Interviewer: The target is nucleoside 2-deoxyribosyltransferase from Bacillota.

Target sequence: MKKRKIYIAAPLFNEGERAFNERIDAILRDCGHETFLPQREGGCVADLPDMIEGMPKRKYLFKLDCAHMDWCDTLLFLFDGRVPDEGACFELGYCYARGKDCIGYKTDARSFIDGYDNVMLHGAPERVLHSEEELRDFFMAEDC

Starting minibinder: GEEADRRMDEIVEAVERGRNPFDAAREVARDPRLLERLLEVVRSGRLTEALKLLVDLIIVYYWGANPRASELLRRIMRAVEEYRRRQ

In silico complex, binder last:
Amino acid sequence: MKKRKIYIAAPLFNEGERAFNERIDAILRDCGHETFLPQREGGCVADLPDMIEGMPKRKYLFKLDCAHMDWCDTLLFLFDGRVPDEGACFELGYCYARGKDCIGYKTDARSFIDGYDNVMLHGAPERVLHSEEELRDFFMAEDC
Amino acid sequence: GEEADRRMDEIVEAVERGRNPFDAAREVARDPRLLERLLEVVRSGRLTEALKLLVDLIIVYYWGANPRASELLRRIMRAVEEYRRRQ
């Protein structure tokens, strides 16, 4: 099994989505992969100093996020949620352009207003997986 | 303590060899003694690219995790800024 470094790109609008994302993270780690899940334990952008290392904090955060995507070899894009997450959409584009393996995960049968029919979001992943069983099967090499 | 210092030094080496920096950040951020050692490492002028990424992760994702950690992170941030001014 090839160990992957997986950036999980997902919406974070509510506690249910955070729990969903943590479950997906746990599945990927159970499959033997390293993951980056950009959800914060205690971190709040509002509490950060306005300037860090001579730049506005949001620029600092952006540069850090890019460094993490560069660290990863795989991007897992989670479609599920009320609407596609703007940040996740950017991350998918970034990782696609950088030649990373881009995989989608969608279990929600509901249509997104723009994101579901958007060819950029459905065209960039090489594969879109639709269940935890498919997720495990895809990411599991030979043994668990 | 001496055990915490050894552990932090092991973490620095592991991250420099490719250990997941997000997992390392979580471990360090949850232990004030590891944060204290990290501050010493930064002040010593050993701020490699890998160590910088680790520091950035702790600052961004664990700012406000608890009051003691936040105070140490303010000191680490100042140490990084001082290091940067000397480069």
């Amino acid at each position: 099994m090839k160990k992957r470094k997986i950036y999980i790109a997902a919406p974070l609008f509510n506690e249910g989505e955070r729990a969903f994302n943590e479950r997906i993270d746990a599945i990927l780690r159970d499959c033997g992969h390293e993951t980056f899940l950009p959800q914060r334990e205690g971190g709040c952008v509002a509490d950060l100093p306005d300037m860090i290392e001579g730049m506005p904090k949001r620029k600092y955060l952006f540069k850090l996020d890019c460094a993490h995507m560069d660290w990863c070899d795989t991007l897992l894009f989670l479609f599920d949620g009320r609407v596609p997450d703007e940040g996740a959409c950017f991350e998918l584009g970034y990782c696609y352009a950088r030649g990373k393996d881009c995989i989608g995960y969608k279990t929600d049968a509901r249509s997104f207003i723009d994101g579901y029919d958007n060819v950029m979001l459905h065209g960039a992943p090489e594969r879109v997986l639709h269940s935890e069983e498919e997720l495990r099967d895809f990411f599991m090499a030979e043994d668990c | 303590g001496e055990e915490a210092d050894r552990r932090m030094d092991e973490i620095v080496e592991a991250v420099e060899r490719g250990r997941n920096p997000f997992d390392a950040a979580r471990e360090v951020a949850r232990d004030p003694r590891l944060l204290e050692r990290l501050l010493e490492v930064v002040r010593s002028g050993r701020l490699t690219e890998a160590l910088k990424l680790l520091v950035d992760l702790i600052i961004v994702y664990y700012w406000g995790a608890n009051p003691r950690a936040s105070e140490l992170l303010r000191r680490i941030m100042r140490a990084v800024e001082e290091y940067r001014r000397r480069q």

Designer: Every structure and effect on binding here is predicted by a model, not measured.

Interviewer: Take the binder mutations N20V and E81V. Loop residue Asn20 touches target Glu34 and Trp71 and hydrogen-bonds to Thr35's backbone; Glu81 grazes target Ile52 and Glu53.

Designer: This design ranks lower than the start. Val20 loses the Thr35 bond, suggesting that the position suits a polar side chain.

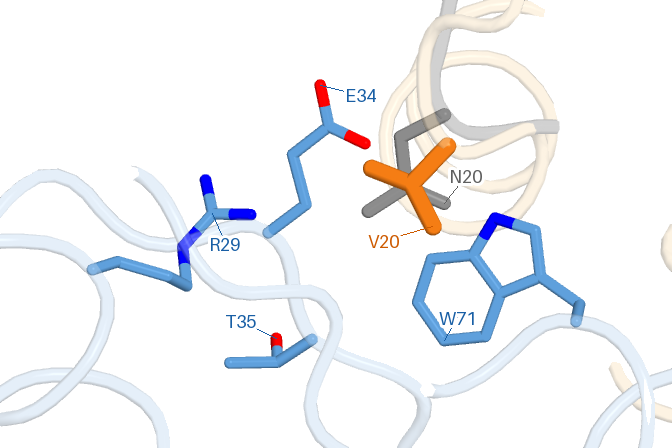
N20V near target Glu34, Thr35 and Trp71, with the old side chain gray, the new orange and target residues blue. Here and below, any dashes link polar atoms that lie close in one sampled model; some don't hold up in repeat predictions, and the text doesn't count them.

Interviewer: What about Y61R with M77F? In helix 4, Tyr61 lies against target Phe36 and Arg40; in helix 5, Met77 meets target Pro49 and Ile52.

Designer: They are computed to be unfavorable. Phe77 keeps those partners, but Arg61 only skims the target, perhaps repelled by its Arg40.

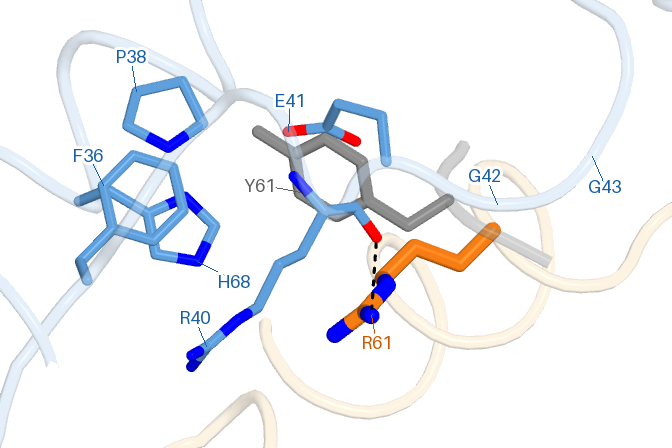
Y61R near target Phe36, Arg40 and Glu41.

Interviewer: And V60A with E81Q? Val60, in helix 4, nestles against target Tyr60, Leu61 and Leu64; Glu81 is peripheral.

Designer: They are predicted to be tolerated, without gain. Ala60 loses that packing but forms a backbone hydrogen bond to target Arg40, possibly compensating.

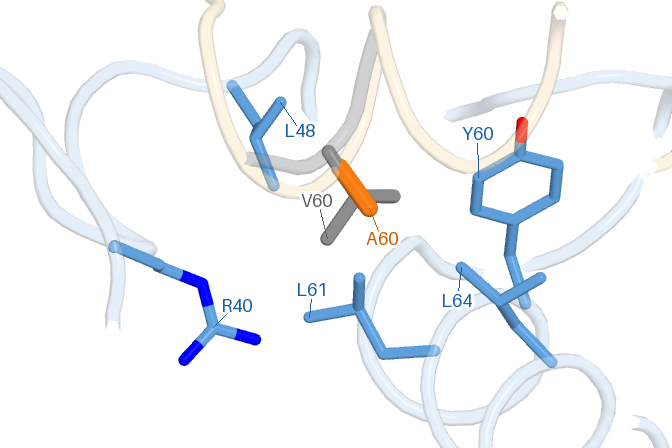
V60A near target Tyr60, Leu61 and Leu64.

Interviewer: F22S and Y61V? Phe22, in helix 2, rests on target Phe36 and Leu37, and Tyr61 shares Phe36.

Designer: The ranking hardly moves. Ser22 only brushes Phe36 and Val61 has no steady partner, so both rings seem dispensable.

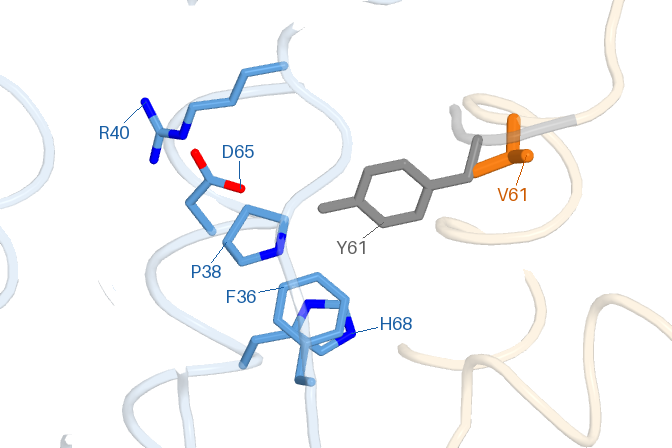
Y61V near target Phe36 and Arg40.

Interviewer: Next, I59M and R84K. Ile59, in helix 4, grazes target Leu48 and Tyr60; Arg84, in helix 5, hydrogen-bonds to target Glu53's backbone.

Designer: The design is inferior by the score. Met59 reaches target Ile52 and Lys84 forms a salt bridge with Glu53, but binder Val80 loses its Glu53 contact, which may offset those gains.

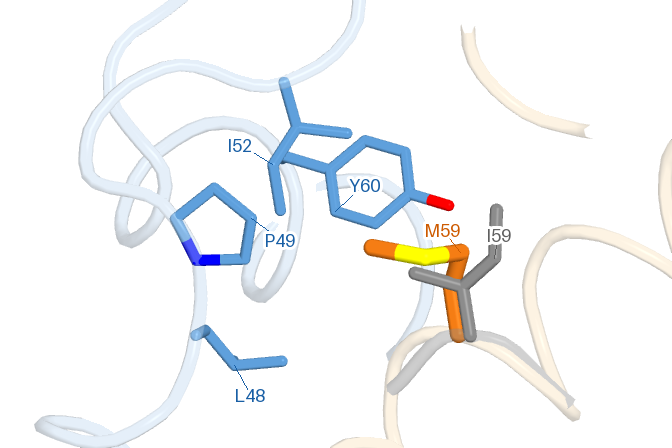
I59M near target Leu48, Ile52 and Tyr60.

Interviewer: G64T with E81F? Loop residue Gly64 just reaches target Gly42, and Glu81 skirts target Ile52 and Glu53.

Designer: They are predicted to be very damaging. Thr64 meets target Asp47, Phe81 finds no partner, and binder Met77 leaves target Pro49 and Ile52. Replacing glycine may distort the loop.

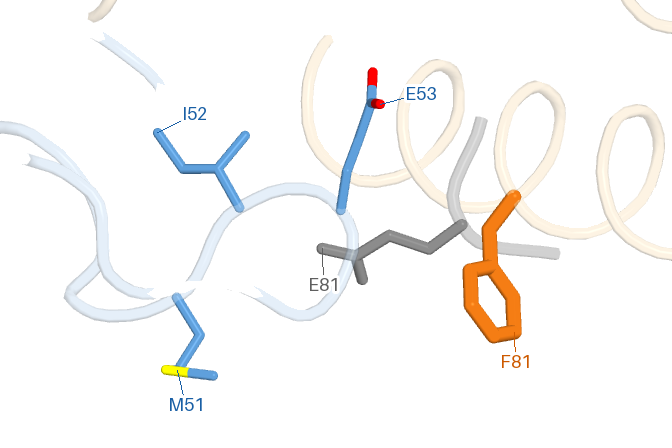
E81F near target Ile52 and Glu53.

Interviewer: I59V with R84E? Ile59 is near target Leu48, and Arg84 holds target Glu53.

Designer: This ranks far lower, and the model cannot place the binder reliably. Repulsion between Glu84 and target Glu53 is a plausible cause.

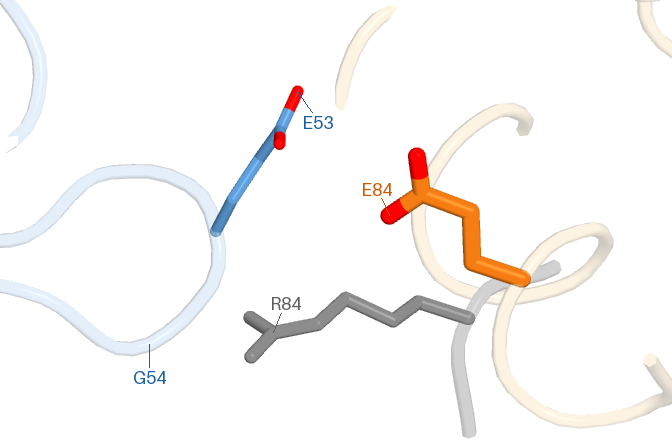
R84E near target Glu53 and Gly54.

Interviewer: How about R30Q and L53W? Arg30, in helix 2, forms a salt bridge with target Glu41; Leu53, in helix 4, brushes target Leu64, Ala67 and His68.

Designer: They are computed to be unfavorable. Trp53 covers target Ala67, His68 and Trp71, but the bridge disappears. Either that loss or the added bulk could be responsible.

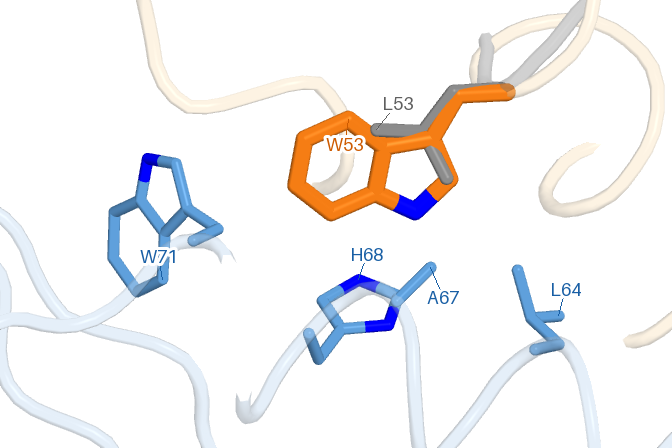
L53W near target Ala67, His68 and Trp71.

Interviewer: I59K with Y62V? Ile59 borders target Leu48 and Tyr60, while Tyr62 leans on target Glu41.

Designer: They are predicted to be very harmful, leaving no trustworthy binding arrangement. Lysine may fit poorly in those hydrophobic surroundings, though the valine could also matter.

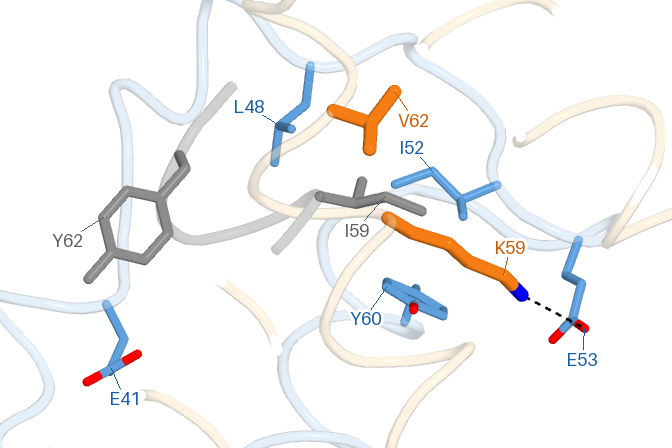
I59K and Y62V near target Glu41, Leu48 and Tyr60.

Interviewer: N20S with F22Q? Asn20 bonds to target Thr35, and Phe22 covers target Phe36 and Leu37.

Designer: This ranks higher and becomes the best design so far. Ser20 keeps the Thr35 bond and adds a backbone bond to target Glu34. Gln22 still touches Phe36 while hydrogen-bonding to Leu37's backbone. Polar groups probably suit the exposed backbone along this target strand and loop. Binder Arg30 loses its salt bridge, so that appears expendable.

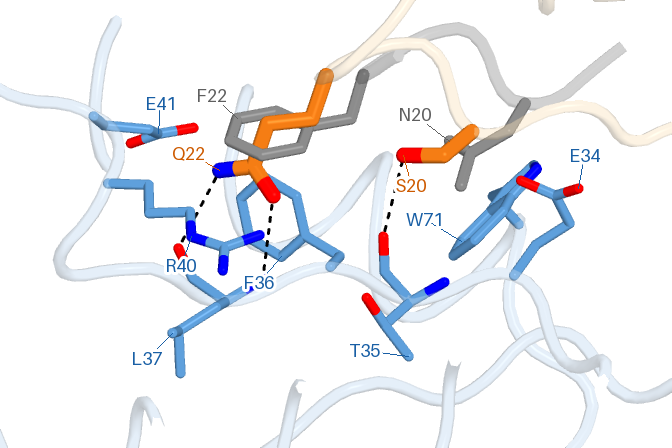
N20S and F22Q near target Glu34, Thr35, Phe36 and Leu37.

Interviewer: On that background, Q22F and L53R? Gln22 bonds to target Leu37, and Leu53 now sits against target Ala67, His68 and Trp71.

Designer: The design is far inferior by the score. Phe22 cannot make that bond, Arg53 scarcely reaches the target helix, and binder Pro21 leaves Trp71. Both mutations plausibly contribute.

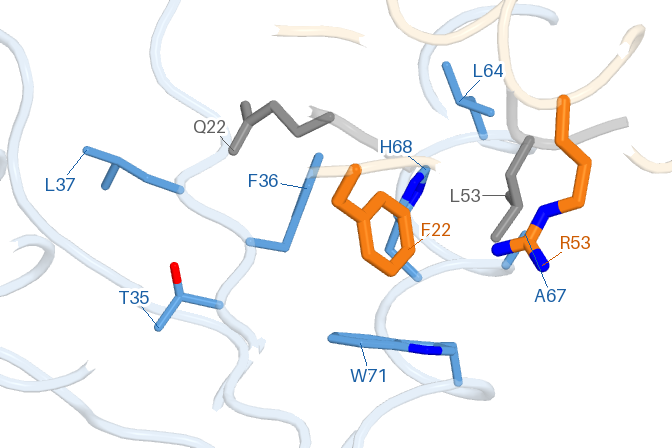
Q22F and L53R near target Phe36, Leu37, Ala67 and His68.

Interviewer: A50D with W63F? Ala50, in helix 4, has no steady partner. Loop residue Trp63 lies on target Asp47, Leu48 and Pro49, bonding to Asp47's backbone.

Designer: They are predicted to be advantageous, and both carry forward. Phe63 keeps the packing without the bond, while Asp50 grazes target Trp71. A smaller ring evidently can suffice, but the contacts don't explain the gain.

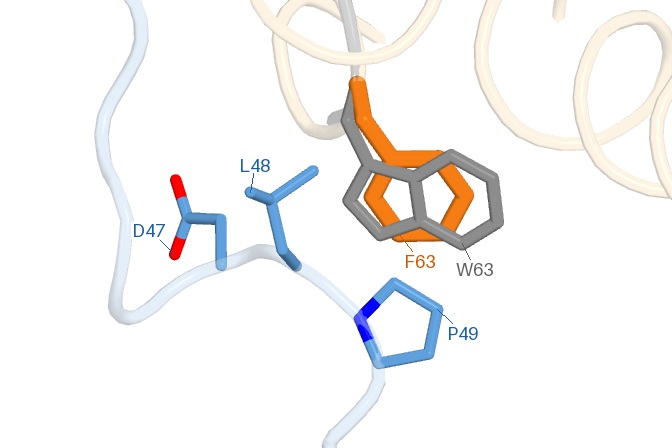
W63F near target Asp47, Leu48 and Pro49.

Interviewer: G18Q and G64R? These loop glycines lightly touch the target, Gly18 at Lys5, Glu34 and Trp71, Gly64 at Asp47.

Designer: This ranks lower than the best design so far. Gln18 adds little. Arg64 forms a salt bridge with Asp47, but binder Phe63 loses contact there, so the arginine may displace it.

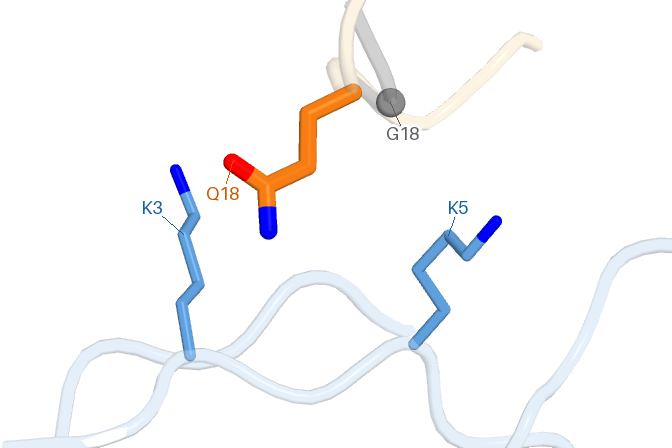
G18Q near target Lys3 and Lys5.

Interviewer: S20L with D23F? Ser20 bonds to target Glu34 and Thr35; Asp23, in helix 2, pairs with target Arg29.

Designer: They are computed to be strongly unfavorable. Leu20 gains packing but, like valine, loses the Thr35 bond, and Phe23 gives up the salt bridge. Hydrophobic contact seems a poor substitute here.

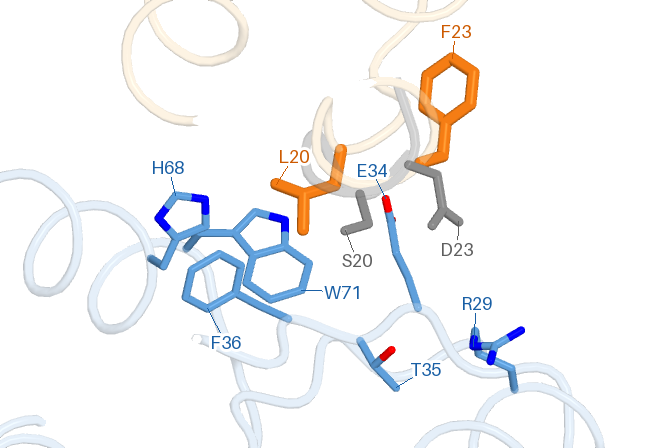
S20L and D23F near target Arg29, Glu34 and Thr35.

Interviewer: R26Y and L57F? Arg26, in helix 2, sits near the like-charged target Arg40; Leu57, in helix 4, touches target His68.

Designer: They are predicted to be harmless, but no improvement. Tyr26 removes the repulsion and Phe57 adds target Phe36, while binder Asp56 loses target Leu64. The effects may cancel.

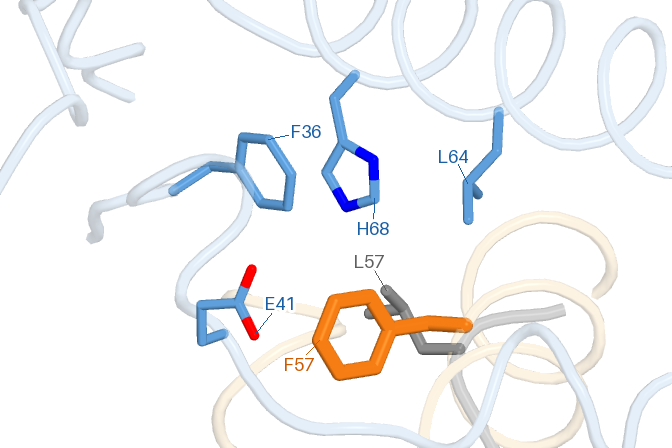
L57F near target Phe36 and His68.

Interviewer: L57V with R75E? Leu57 meets target His68, and Arg75, in helix 5, has no steady partner.

Designer: This design is superior by the score, so both mutations stay. Val57 only grazes target Leu64 and His68, and Glu75 makes no lasting contact. The reason isn't apparent from the interface.

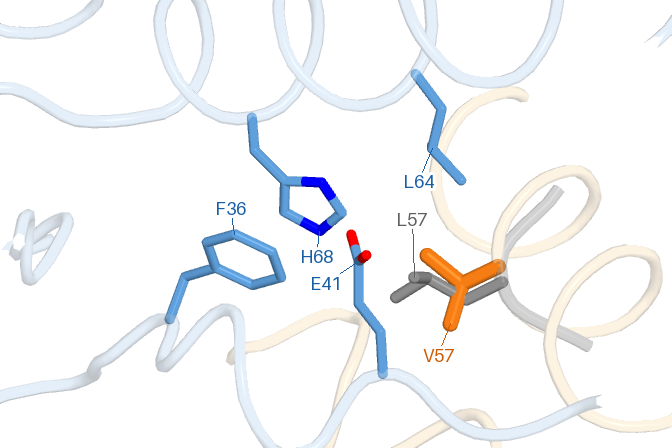
L57V near target Leu64 and His68.

Interviewer: G18W and F63V? Gly18 skims target Lys5, Glu34 and Trp71; Phe63 spans target Asp47, Leu48 and Pro49.

Designer: They are predicted to be very damaging. Trp18 reaches target Lys3 and Glu34, but Val63 loses Pro49. Valine is probably too short, though the tryptophan may share the blame.

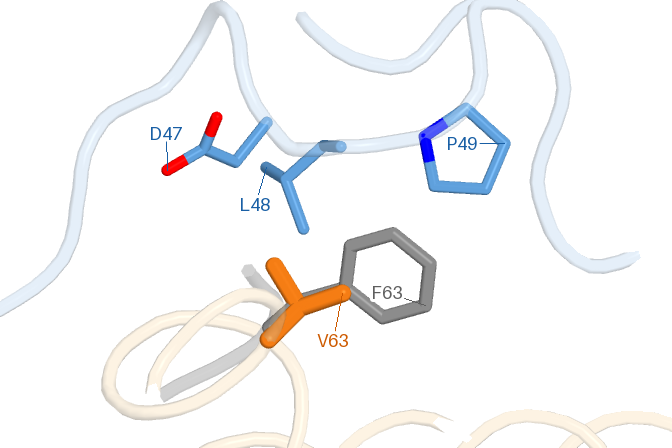
F63V near target Asp47, Leu48 and Pro49.

Interviewer: Q22L with F63E? Gln22 touches target Phe36 and bonds to Leu37, while Phe63 covers target Asp47 through Pro49.

Designer: This ranks far lower. Leu22 keeps Phe36 but loses the bond, and Glu63 trades packing for a negative charge beside Asp47. Both likely hurt.

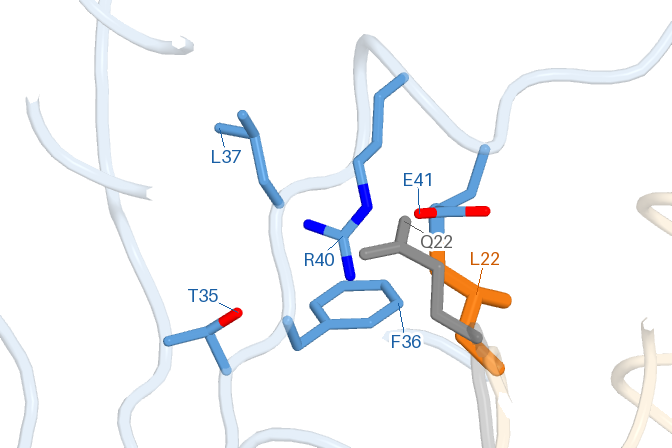
Q22L near target Phe36 and Leu37.

Interviewer: Which design is best overall?

Designer: The one carrying N20S, F22Q, A50D, L57V, W63F and R75E. It ranks far higher than the start, with a confidently predicted interface.

Final sequence: GEEADRRMDEIVEAVERGRSPQDAAREVARDPRLLERLLEVVRSGRLTEDLKLLVDVIIVYYFGANPRASELLREIMRAVEEYRRRQ

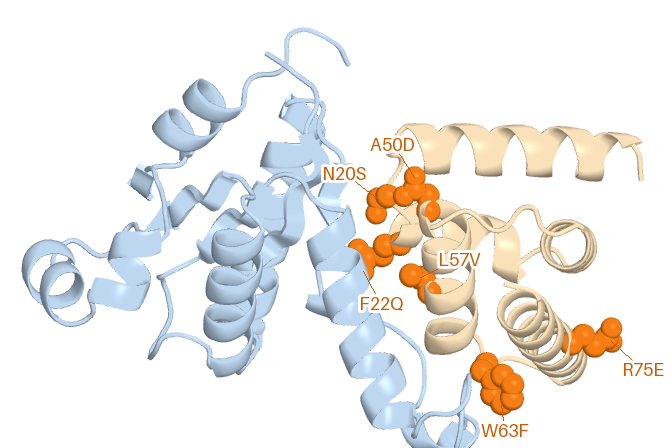
The final complex, with the target pale blue, the binder pale orange and mutated side chains as orange spheres.

Interviewer: What does this target want from a binder?

Designer: The predictions favor polar residues along target Glu34 to Leu37, with serine at binder position 20 and glutamine at 22, plus Asp23 opposite target Arg29. They favor an aromatic ring at 63 over target Asp47 to Pro49, and Arg84 facing target Glu53. Binder Pro21, Leu53 and Val60 supply hydrophobic packing on the target helix spanning Tyr60 to Trp71, although alanine at 60 is tolerated.

They disfavor hydrophobic replacements at 20 and 22, acids at 63 and 84, tryptophan or arginine at 53, and replacing Ile59, Gly18 or Gly64. Since the mutations come in pairs, each single-position preference remains an inference.